The target is a DinB family protein from a Candidatus Bathyarchaeota archaeon. Its binding site combines helical surface with neighbouring loops and presents aromatic, polar and charged side chains. The binder is a nanobody of 118 residues.

Target sequence: MSGKVSLMKRFAEIAFERFDEAMKNISKEEVDWQPMEEANSIRWILTHLSQQWNVGIPRILKGDPEFKPEGWPADYVGRSCSFEKLMDDLKNGKNAVLRGLEELDPAELEAEIPLWGGTRKREYGLLIYLSEIYHHEGQIAYLRGAIRRRRQTDEHFPT

Starting nanobody: QVKLEESGGGLVQAGGSLRLSCAASGSISSIANMGWFRQAPGKEREFVADIYWMEGFIYYADSVKGRFTIYRDNYKNTVYLQMNSLKPEDTAVYYCNANGLYDLLHYWGQGTQVTVSS

Predicted structure:
């Protein structure tokens, strides 16, 4: 197997490991908490990532800019769905990404594909979306830290 | 300070057309997506259309598909909504919305009234 494909898979695995740690024991109440009216909650982050994993990355892996899963909603990101459905979507998306990377031929990483209104190497598109996992993991971890600090100092703060 | 400014609303007869625009100004340096919601009197605000900035993905609510077109200006942080074949049920205040990728904030405009007469 190409060293590039193996490295890409390892990068994705580390990203998901960090994401899973940031999400450890997350509750429904944490997901919808907003630090202020103008701030997006963890729900926005999770639906944003879920769309990247279930739609964005598969488009890159397939080289098909029109792909989407059957029944994928037009207004998915930031919309309310049950906590259970959101967790299921994340799980399914993660598994689809990891499976797609396992099946990737090394030559396909350097292939140019239609991407984002132009033409890009598949590896570039994959790196952009995989790097967003690290970015948003940091945001999730910070928000959960804020929730924890508020719970310790404000007895009326929701759990 | 980021500001979203809508324009283009007004009164139009059923079957007519309007074009809304929304310009983002200020320090929004990395837009994730930008789009439109609407709110009719006595109803909850509802999604209309959205465009993802980097990807160019476009999404429409089913109720407007085929009649409305969202697009952006490649040179500025501006999004447009071309509304054709307008119906009385399209009457609402239309709000521009943007989400910042790095600041994790959402932004709303003040709204522009669209009124479609029978």
């Amino acid at each position: 197997m190409s060293g590039k494909v193996s490295l890409m898979k390892r990068f994705a695995e580390i990203a998901f490991e960090r994401f899973d740690e940031a999400m450890k024991n997350i509750s429904k109440e944490e997901v919808d908490w907003q630090p202020m009216e103008e701030a997006n909650s963890i729900r926005w982050i999770l639906t944003h990532l879920s769309q990247q994993w279930n739609v964005g990355i598969p488009r890159i892996l397939k080289g098909d800019p029109e792909f989407k899963p059957e029944g994928w909603p037009a207004d998915y990101v930031g919309r309310s769905c049950s906590f259970e459905k959101l967790m299921d979507d994340l799980k399914n998306g993660k598994n689809a990404v990891l499976r797609g990377l396992e099946e990737l031929d090394p030559a396909e990483l350097e292939a140019e594909i239609p991407l984002w209104g132009g033409t890009r190497k598949r590896e570039y598109g994959l790196l952009i979306y995989l790097s967003e996992i690290y970015h948003h993991e940091g945001q999730i971890a910070y928000l959960r830290g804020a929730i924890r600090r508020r719970r310790q100092t404000d007895e009326h703060f929701p759990t | 300070q980021v500001k979203l400014e809508e324009s283009g609303g007004g009164l139009v007869q059923a079957g007519g057309s309007l074009r809304l625009s929304c310009a983002a100004s200020g320090s929004i340096s990395s837009i994730a997506n930008m789009g439109w919601f609407r709110q009719a009197p006595g109803k909850e605000r509802e999604f209309v259309a959205d465009i993802y900035w980097m990807e160019g993905f476009i999404y429409y609510a089913d109720s407007v598909k085929g009649r409305f077109t969202i697009y952006r200006d490649n040179y500025k942080n501006t999004v447009y909504l071309q509304m054709n074949s307008l119906k009385p049920e399209d009457t609402a205040v239309y709000y521009c919305n943007a989400n910042g990728l790095y600041d994790l904030l959402h932004y709303w405009g003040q709204g522009t009234q669209v009124t479609v007469s029978s």

Residues are numbered sequentially along each chain, not by an antibody scheme, and every mutation is in the binder. All structures and binding outcomes described here are computed predictions rather than measurements. Each variant is built on the running best, which at first is the starting nanobody.

## Variant 1: positions 52 and 106

Relative to the running best, Tyr52 to Trp in CDR2 with His106 to Lys in CDR3 makes a better predicted binder. Tyr52 touches only the target's Val77, whereas the larger indole also reaches Trp44, His48 and Gln51. Lys106 gives up histidine's side-chain hydrogen bonds but keeps the backbone bond to the target's Glu38 and the packing along Glu38, Ala39 and Asn40. Its positive charge plausibly suits this acidic loop. Both mutations are carried forward, their separate contributions unresolved.

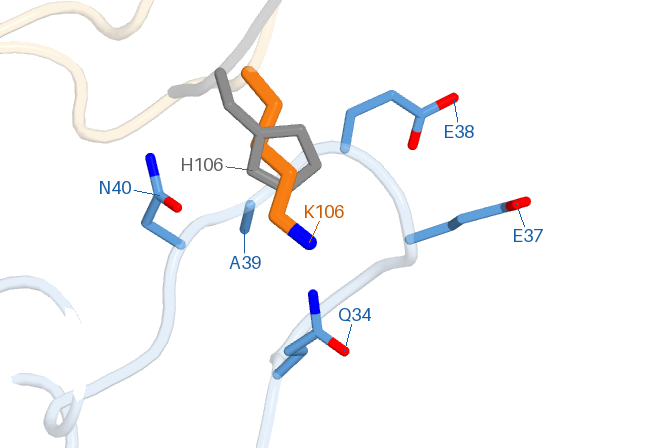
His106 to Lys beside the target's Glu37, Glu38, Ala39 and Asn40, with the old side chain gray, the new one orange and target residues blue. In every panel, a dashed line is a polar contact in that particular model; a bond that most other predictions lack is treated as absent in the text.

## Variant 2: positions 57 and 104

If Phe57 to Asn and Leu104 to Ile are introduced, binding is predicted to weaken greatly. In CDR2, Asn57 trades the ring's packing against the target's Gln51, Val55, Gly56 and Arg59 for a hydrogen bond to Arg59. In CDR3, Ile104 branches closer to the backbone than leucine, and it loses the target's Trp44 while reaching Leu143. Either loss of packing could be responsible.

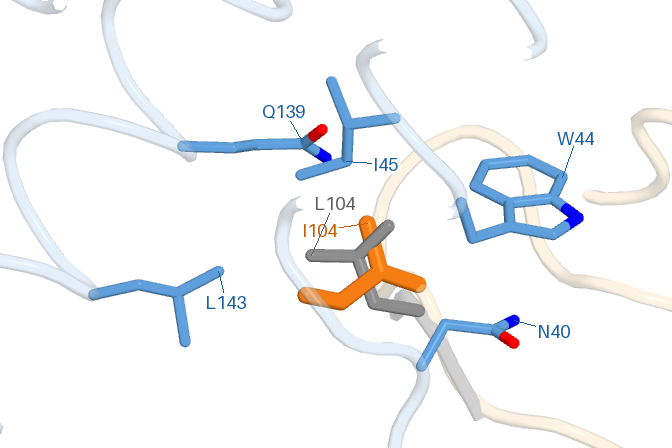
Leu104 to Ile among the target's Trp44, Ile45, Gln139 and Leu143.

## Variant 3: positions 99 and 104

If the binder takes on Asn99 to Ser and Leu104 to Ile, its modelled engagement is severely impaired. Ser99, in CDR3, retains asparagine's hydrogen bond to the target's Asn40 and its contact with Trp44. Ile104, however, loses the target's Trp44 and Ile45, which suggests that shape matters here as well as hydrophobicity.

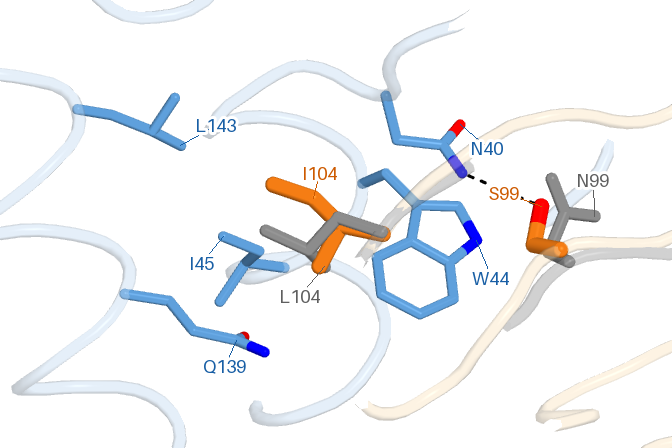
Leu104 to Ile and Asn99 to Ser near the target's Asn40, Trp44 and Ile45.

## Variant 4: positions 101 and 106

For the variant with Leu101 to Gln and Lys106 to Asp, we'd expect much weaker binding than the running best's. Gln101, in CDR3, exchanges packing on the target's His135 for a hydrogen bond to Glu132. Asp106 loses the target's Ala39 and Asn40 and brings negative charge near Glu37 and Glu38, a likely source of repulsion.

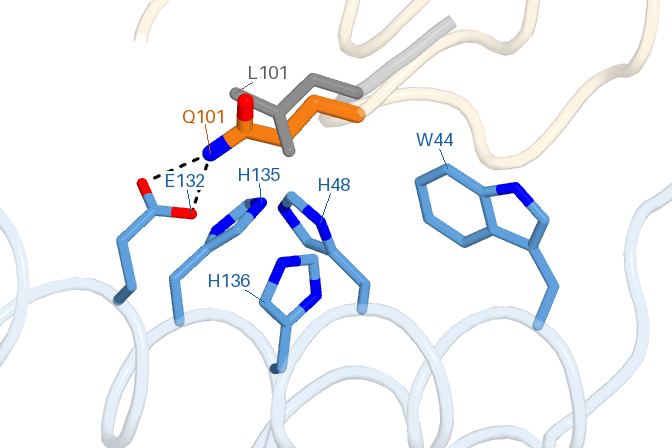
Leu101 to Gln near the target's Glu132, His135 and His136.

## Variant 5: positions 105 and 106

With Leu105 to Ser and Lys106 to Tyr, predicted affinity falls sharply. Leu105, in CDR3, rests on the target's Glu38 and Ala39, but the small serine only grazes the loop. Tyr106 keeps lysine's contacts and adds a hydrogen bond to the target's Gln34, although it lacks the charge. The backbone of binder residue 101 also loses its bonds to the target's His135 and Gln139, so the disturbance may spread along CDR3.

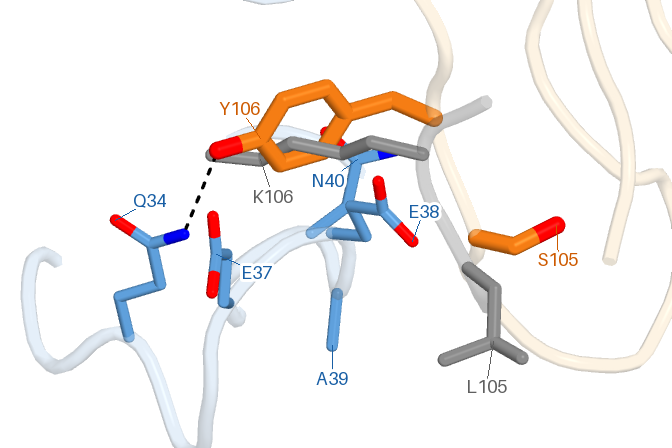
Lys106 to Tyr and Leu105 to Ser beside the target's Gln34, Glu38, Ala39 and Asn40.

## Variant 6: positions 52 and 102

Between the running best and the variant with Trp52 to Tyr and Tyr102 to Leu, the better predicted binder is the running best. Tyr52 gains a hydrogen bond to the target's Gln51 but does not reach Trp44. In CDR3, Tyr102 lies against the target's His135, which leucine hardly touches. Both positions thus give up contact with an aromatic ring.

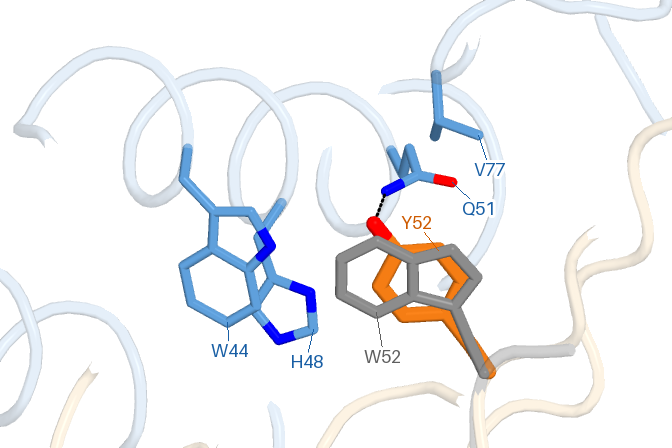
Trp52 to Tyr facing the target's Trp44, His48, Gln51 and Val77.

## Variant 7: positions 101 and 104

Relative to the running best, Leu101 to Asn with Leu104 to His makes a far poorer predicted binder. Asn101 replaces packing on the target's His135 with hydrogen bonds to His48, Glu132 and His136. His104 loses the target's Trp44 and sets a polar ring against the nonpolar Ile45 and Leu143. That mismatch may outweigh any benefit from the new bonds.

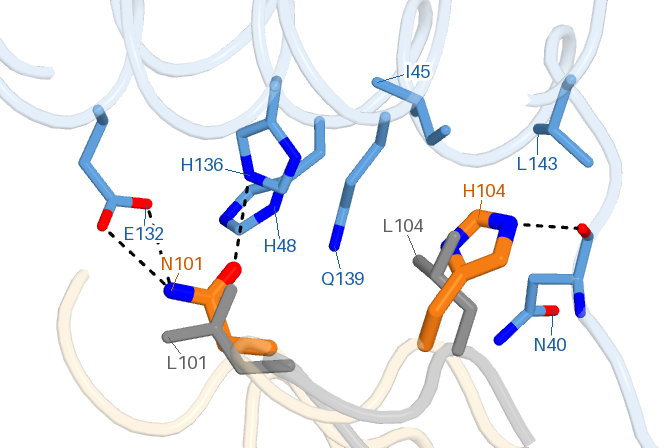
Leu104 to His and Leu101 to Asn near the target's Ile45, His48, Glu132, His136 and Leu143.

## Variant 8: positions 32 and 104

If Ala32 to Gly and Leu104 to Asp are introduced, binding is predicted to weaken drastically. The variant cannot be placed on the target with confidence, so its contacts are unknown. In the running best, Ala32 of CDR1 and Leu104 both touch the target's Trp44. Removing a methyl group and putting a carboxylate at this nonpolar patch could each be costly.

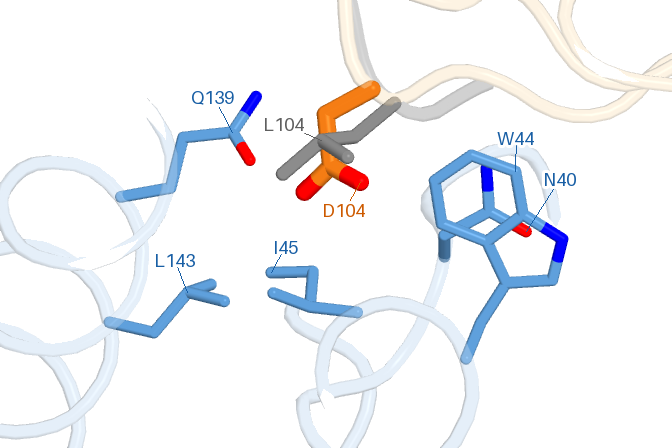
Leu104 to Asp, shown with the target's Asn40, Trp44, Ile45 and Gln139.

## Variant 9: positions 52 and 105

If the binder takes on Trp52 to Tyr and Leu105 to Arg, its modelled engagement is roughly preserved. Tyr52 again exchanges contact with the target's Trp44 for a hydrogen bond to Gln51. Arg105 loses the target's Ala39 but stays against Glu38, where its charge may be welcome. Either both mutations are tolerated or their effects cancel. The running best is retained.

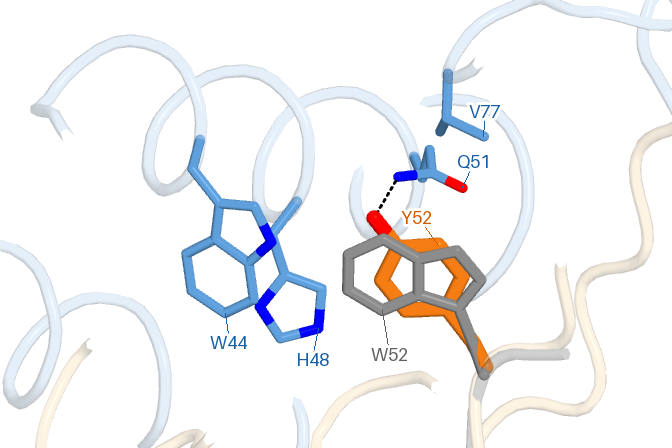
Trp52 to Tyr beside the target's Trp44, His48 and Gln51.

## Variant 10: positions 52 and 106

For the variant with Trp52 to Tyr and Lys106 to Ser, we'd expect far weaker binding. Tyr52 misses the target's Trp44, this time without bonding to Gln51. Ser106 keeps the backbone bond to the target's Glu38 but loses all of lysine's packing. Since Tyr52 is tolerated in variant 9, the short, uncharged serine is the likelier cause.

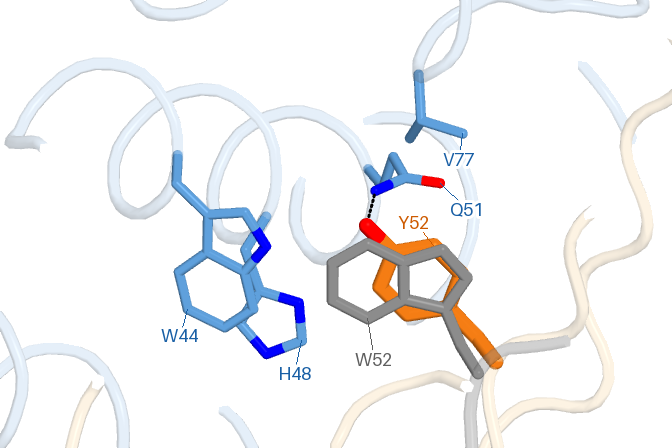
Trp52 to Tyr with the target's Trp44, His48, Gln51 and Val77.

## Variant 11: positions 59 and 102

With Tyr59 to Phe and Tyr102 to Ile, predicted affinity falls. Tyr59, in CDR2, hydrogen-bonds to the target's Gln51 and Trp72 and lies along the loop from Ala74 to Val77. Phenylalanine lacks the hydroxyl and loses these bonds and part of the packing. Ile102 gains a backbone bond to the target's Gln139 but leaves His135. Both losses may contribute.

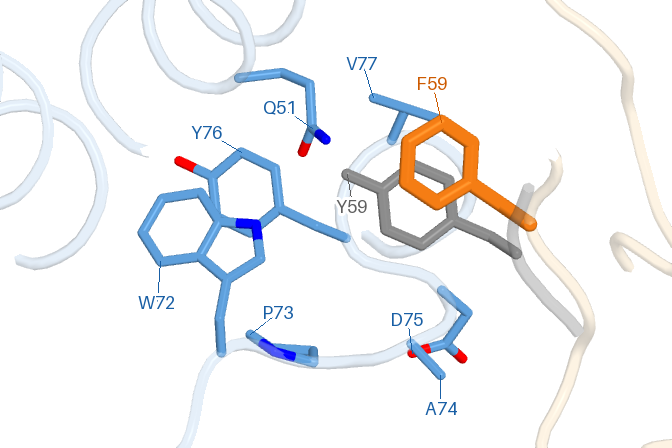
Tyr59 to Phe against the target's Gln51, Trp72, Ala74 and Val77.

## Variant 12: positions 59 and 101

Of the running best and the variant with Tyr59 to Pro and Leu101 to Phe, the former is predicted to bind better. Pro59 touches only the target's Asp75 and Val77, forfeiting tyrosine's hydrogen bonds, and it may strain the binder's strand. Phe101 extends leucine's packing from the target's His135 to Glu132 and His136, apparently without making up the difference.

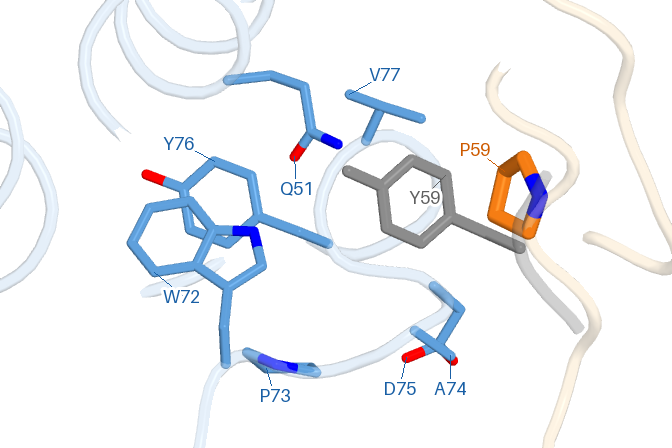
Tyr59 to Pro beside the target's Gln51, Trp72, Asp75 and Val77.

## Variant 13: positions 57 and 102

Relative to the running best, Phe57 to Leu with Tyr102 to Arg improves predicted binding. Leu57 keeps the packing on the target's Gln51 and Val55 and exchanges Gly56 and Arg59 for Lys68. Arg102, unlike leucine or isoleucine, stays against the target's His135, perhaps through its long chain and flat guanidinium group, and adds a backbone bond to Gln139. The binder's Met54 also gains backbone bonds to the target's Trp116 and Tyr129. Both mutations are carried forward and share the credit.

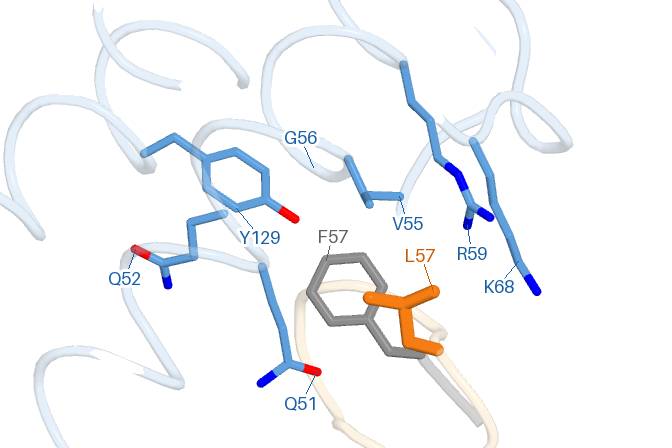
Phe57 to Leu among the target's Gln51, Val55, Arg59 and Lys68.

## Variant 14: positions 28 and 101

If Ile28 to Thr and Leu101 to Asn are introduced, binding is predicted to improve. Position 28, in CDR1, makes no steady contact with either side chain. Leu101 now offers only a backbone bond to the target's Gln139, whereas Asn101 adds a backbone bond to His135 and side-chain bonds to His48, Glu132 and His136. A small amide that both donates and accepts hydrogen bonds suits this polar cluster and probably explains the gain, which also points to His104 as the liability in variant 7. This variant becomes the running best.

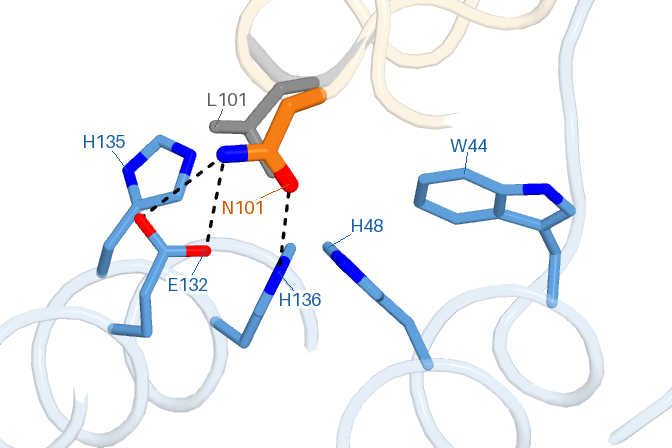
Leu101 to Asn among the target's His48, Glu132, His135 and His136.

## Variant 15: positions 59 and 106

If the binder takes on Tyr59 to Asp and Lys106 to Trp, its modelled engagement is impaired. Asp59 loses the bonds to the target's Gln51 and Trp72 and instead bonds to the backbone of Asp75. The binder's Asp50 also comes close to that acidic residue, inviting repulsion. Trp106 keeps lysine's contacts and adds the target's Glu37, but offers no complementary charge.

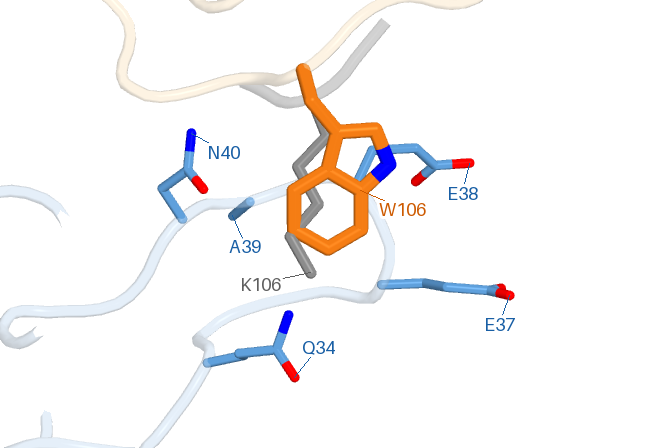
Lys106 to Trp along the target's Glu37, Glu38, Ala39 and Asn40.

## Variant 16: positions 100 and 106

For the variant with Gly100 to Phe and Lys106 to Arg, we'd expect weaker binding. Position 100, in CDR3, only brushes the target's Trp44 before and after, so the ring gains little and may restrict the loop. Arg106 keeps the charge and bonds to the backbone of the target's Glu37, but stops packing on Glu38 and Ala39. The target's Arg79 also loses its contacts with the binder's Phe37, Asp50 and Asn97. Charge at 106 is evidently no guarantee.

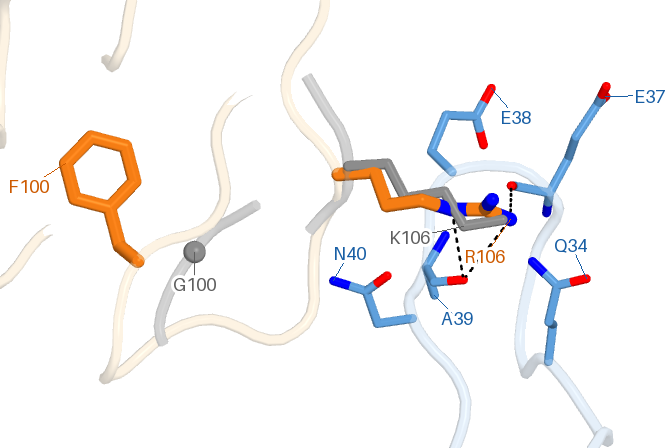
Lys106 to Arg and Gly100 to Phe, with the target's Glu37, Glu38, Ala39 and Asn40.

## Variant 17: positions 59 and 104

With Tyr59 to Leu and Leu104 to Gln, predicted affinity falls steeply. Leu59 loses tyrosine's hydrogen bonds and scarcely reaches the target's Pro73 and Ala74. Gln104 retains leucine's packing and adds side-chain bonds to the target's Asn40 and Gln139, but holding an amide against Trp44 and Ile45 may cost more than those bonds return.

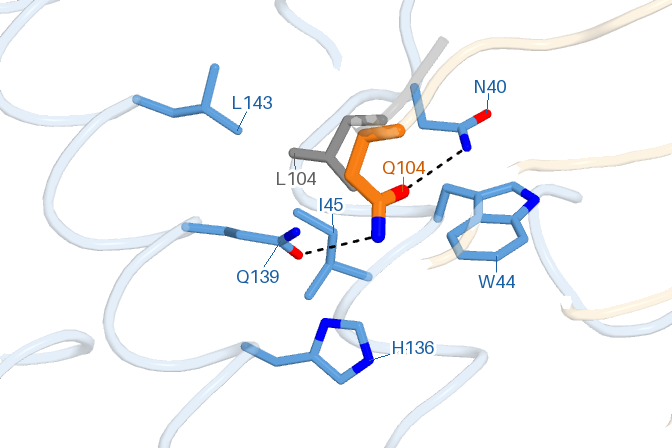
Leu104 to Gln among the target's Asn40, Trp44, Ile45 and Gln139.

## Variant 18: positions 55 and 106

Between the running best and the variant with Glu55 to Tyr and Lys106 to Tyr, the running best is predicted to bind far better. In CDR2, Glu55 hydrogen-bonds to the target's His48 and Gln52, while Tyr55 bonds to His48 and Gln51 and extends its packing to Tyr129. Tyr106 keeps lysine's contacts and adds bonds to the target's Gln34 and the Glu37 backbone. The contacts do not explain the decline, although both positions lose a charge.

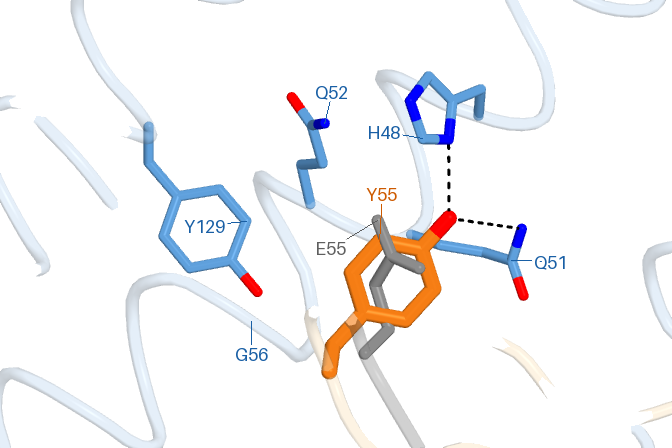
Glu55 to Tyr near the target's His48, Gln51, Gln52 and Tyr129.

## What the target wants from a binder

The best design overall is variant 14, which differs from the start by Thr28, Trp52, Leu57, Asn101, Arg102 and Lys106. It is predicted to bind far better than the starting nanobody, with a confidently modelled interface.

Final nanobody: QVKLEESGGGLVQAGGSLRLSCAASGSTSSIANMGWFRQAPGKEREFVADIWWMEGLIYYADSVKGRFTIYRDNYKNTVYLQMNSLKPEDTAVYYCNANGNRDLLKYWGQGTQVTVSS

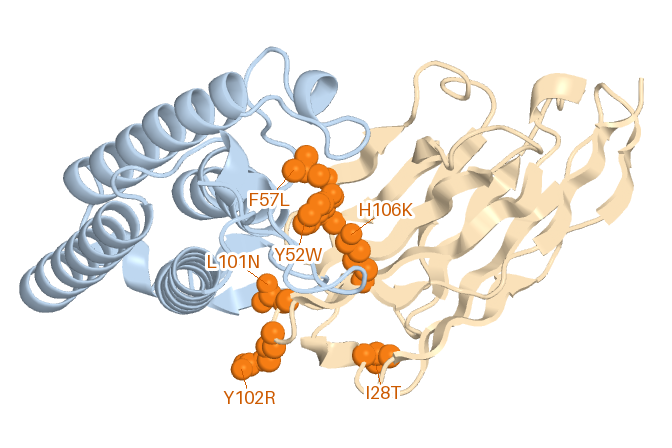
The final complex, with the target pale blue, the binder pale orange and side chains that differ from the start as orange spheres.

Because mutations come in pairs, preferences at single positions remain inferences. In CDR3, the predictions favor leucine at 104 against the target's Trp44 and Ile45, and every variant replacing it fares far worse. They favor asparagine at 101 for the target's His48, Glu132 and His136, and a side chain at 102, such as arginine, that reaches His135. At 106 they favor lysine, which combines positive charge with packing along the target's acidic loop.

In CDR2, the predictions favor an aromatic residue at 52, with tryptophan reaching the target's Trp44, and a nonpolar one at 57 against Val55. They favor keeping Glu55 for the target's His48 and Gln52, and Tyr59 with its hydroxyl for Gln51 and Trp72. The binder's Ala32 and Asn99 also meet the target's Trp44, while its Phe37, Asp50 and Asn97 hold the target's Arg79.

The changes to avoid, according to these predictions, are polar or beta-branched residues at 104, loss of tyrosine at 59, and short, acidic or aromatic replacements for Lys106. Extra hydrogen bonds appear most useful where the target is already polar, and seem a poor exchange for well-fitted hydrophobic packing.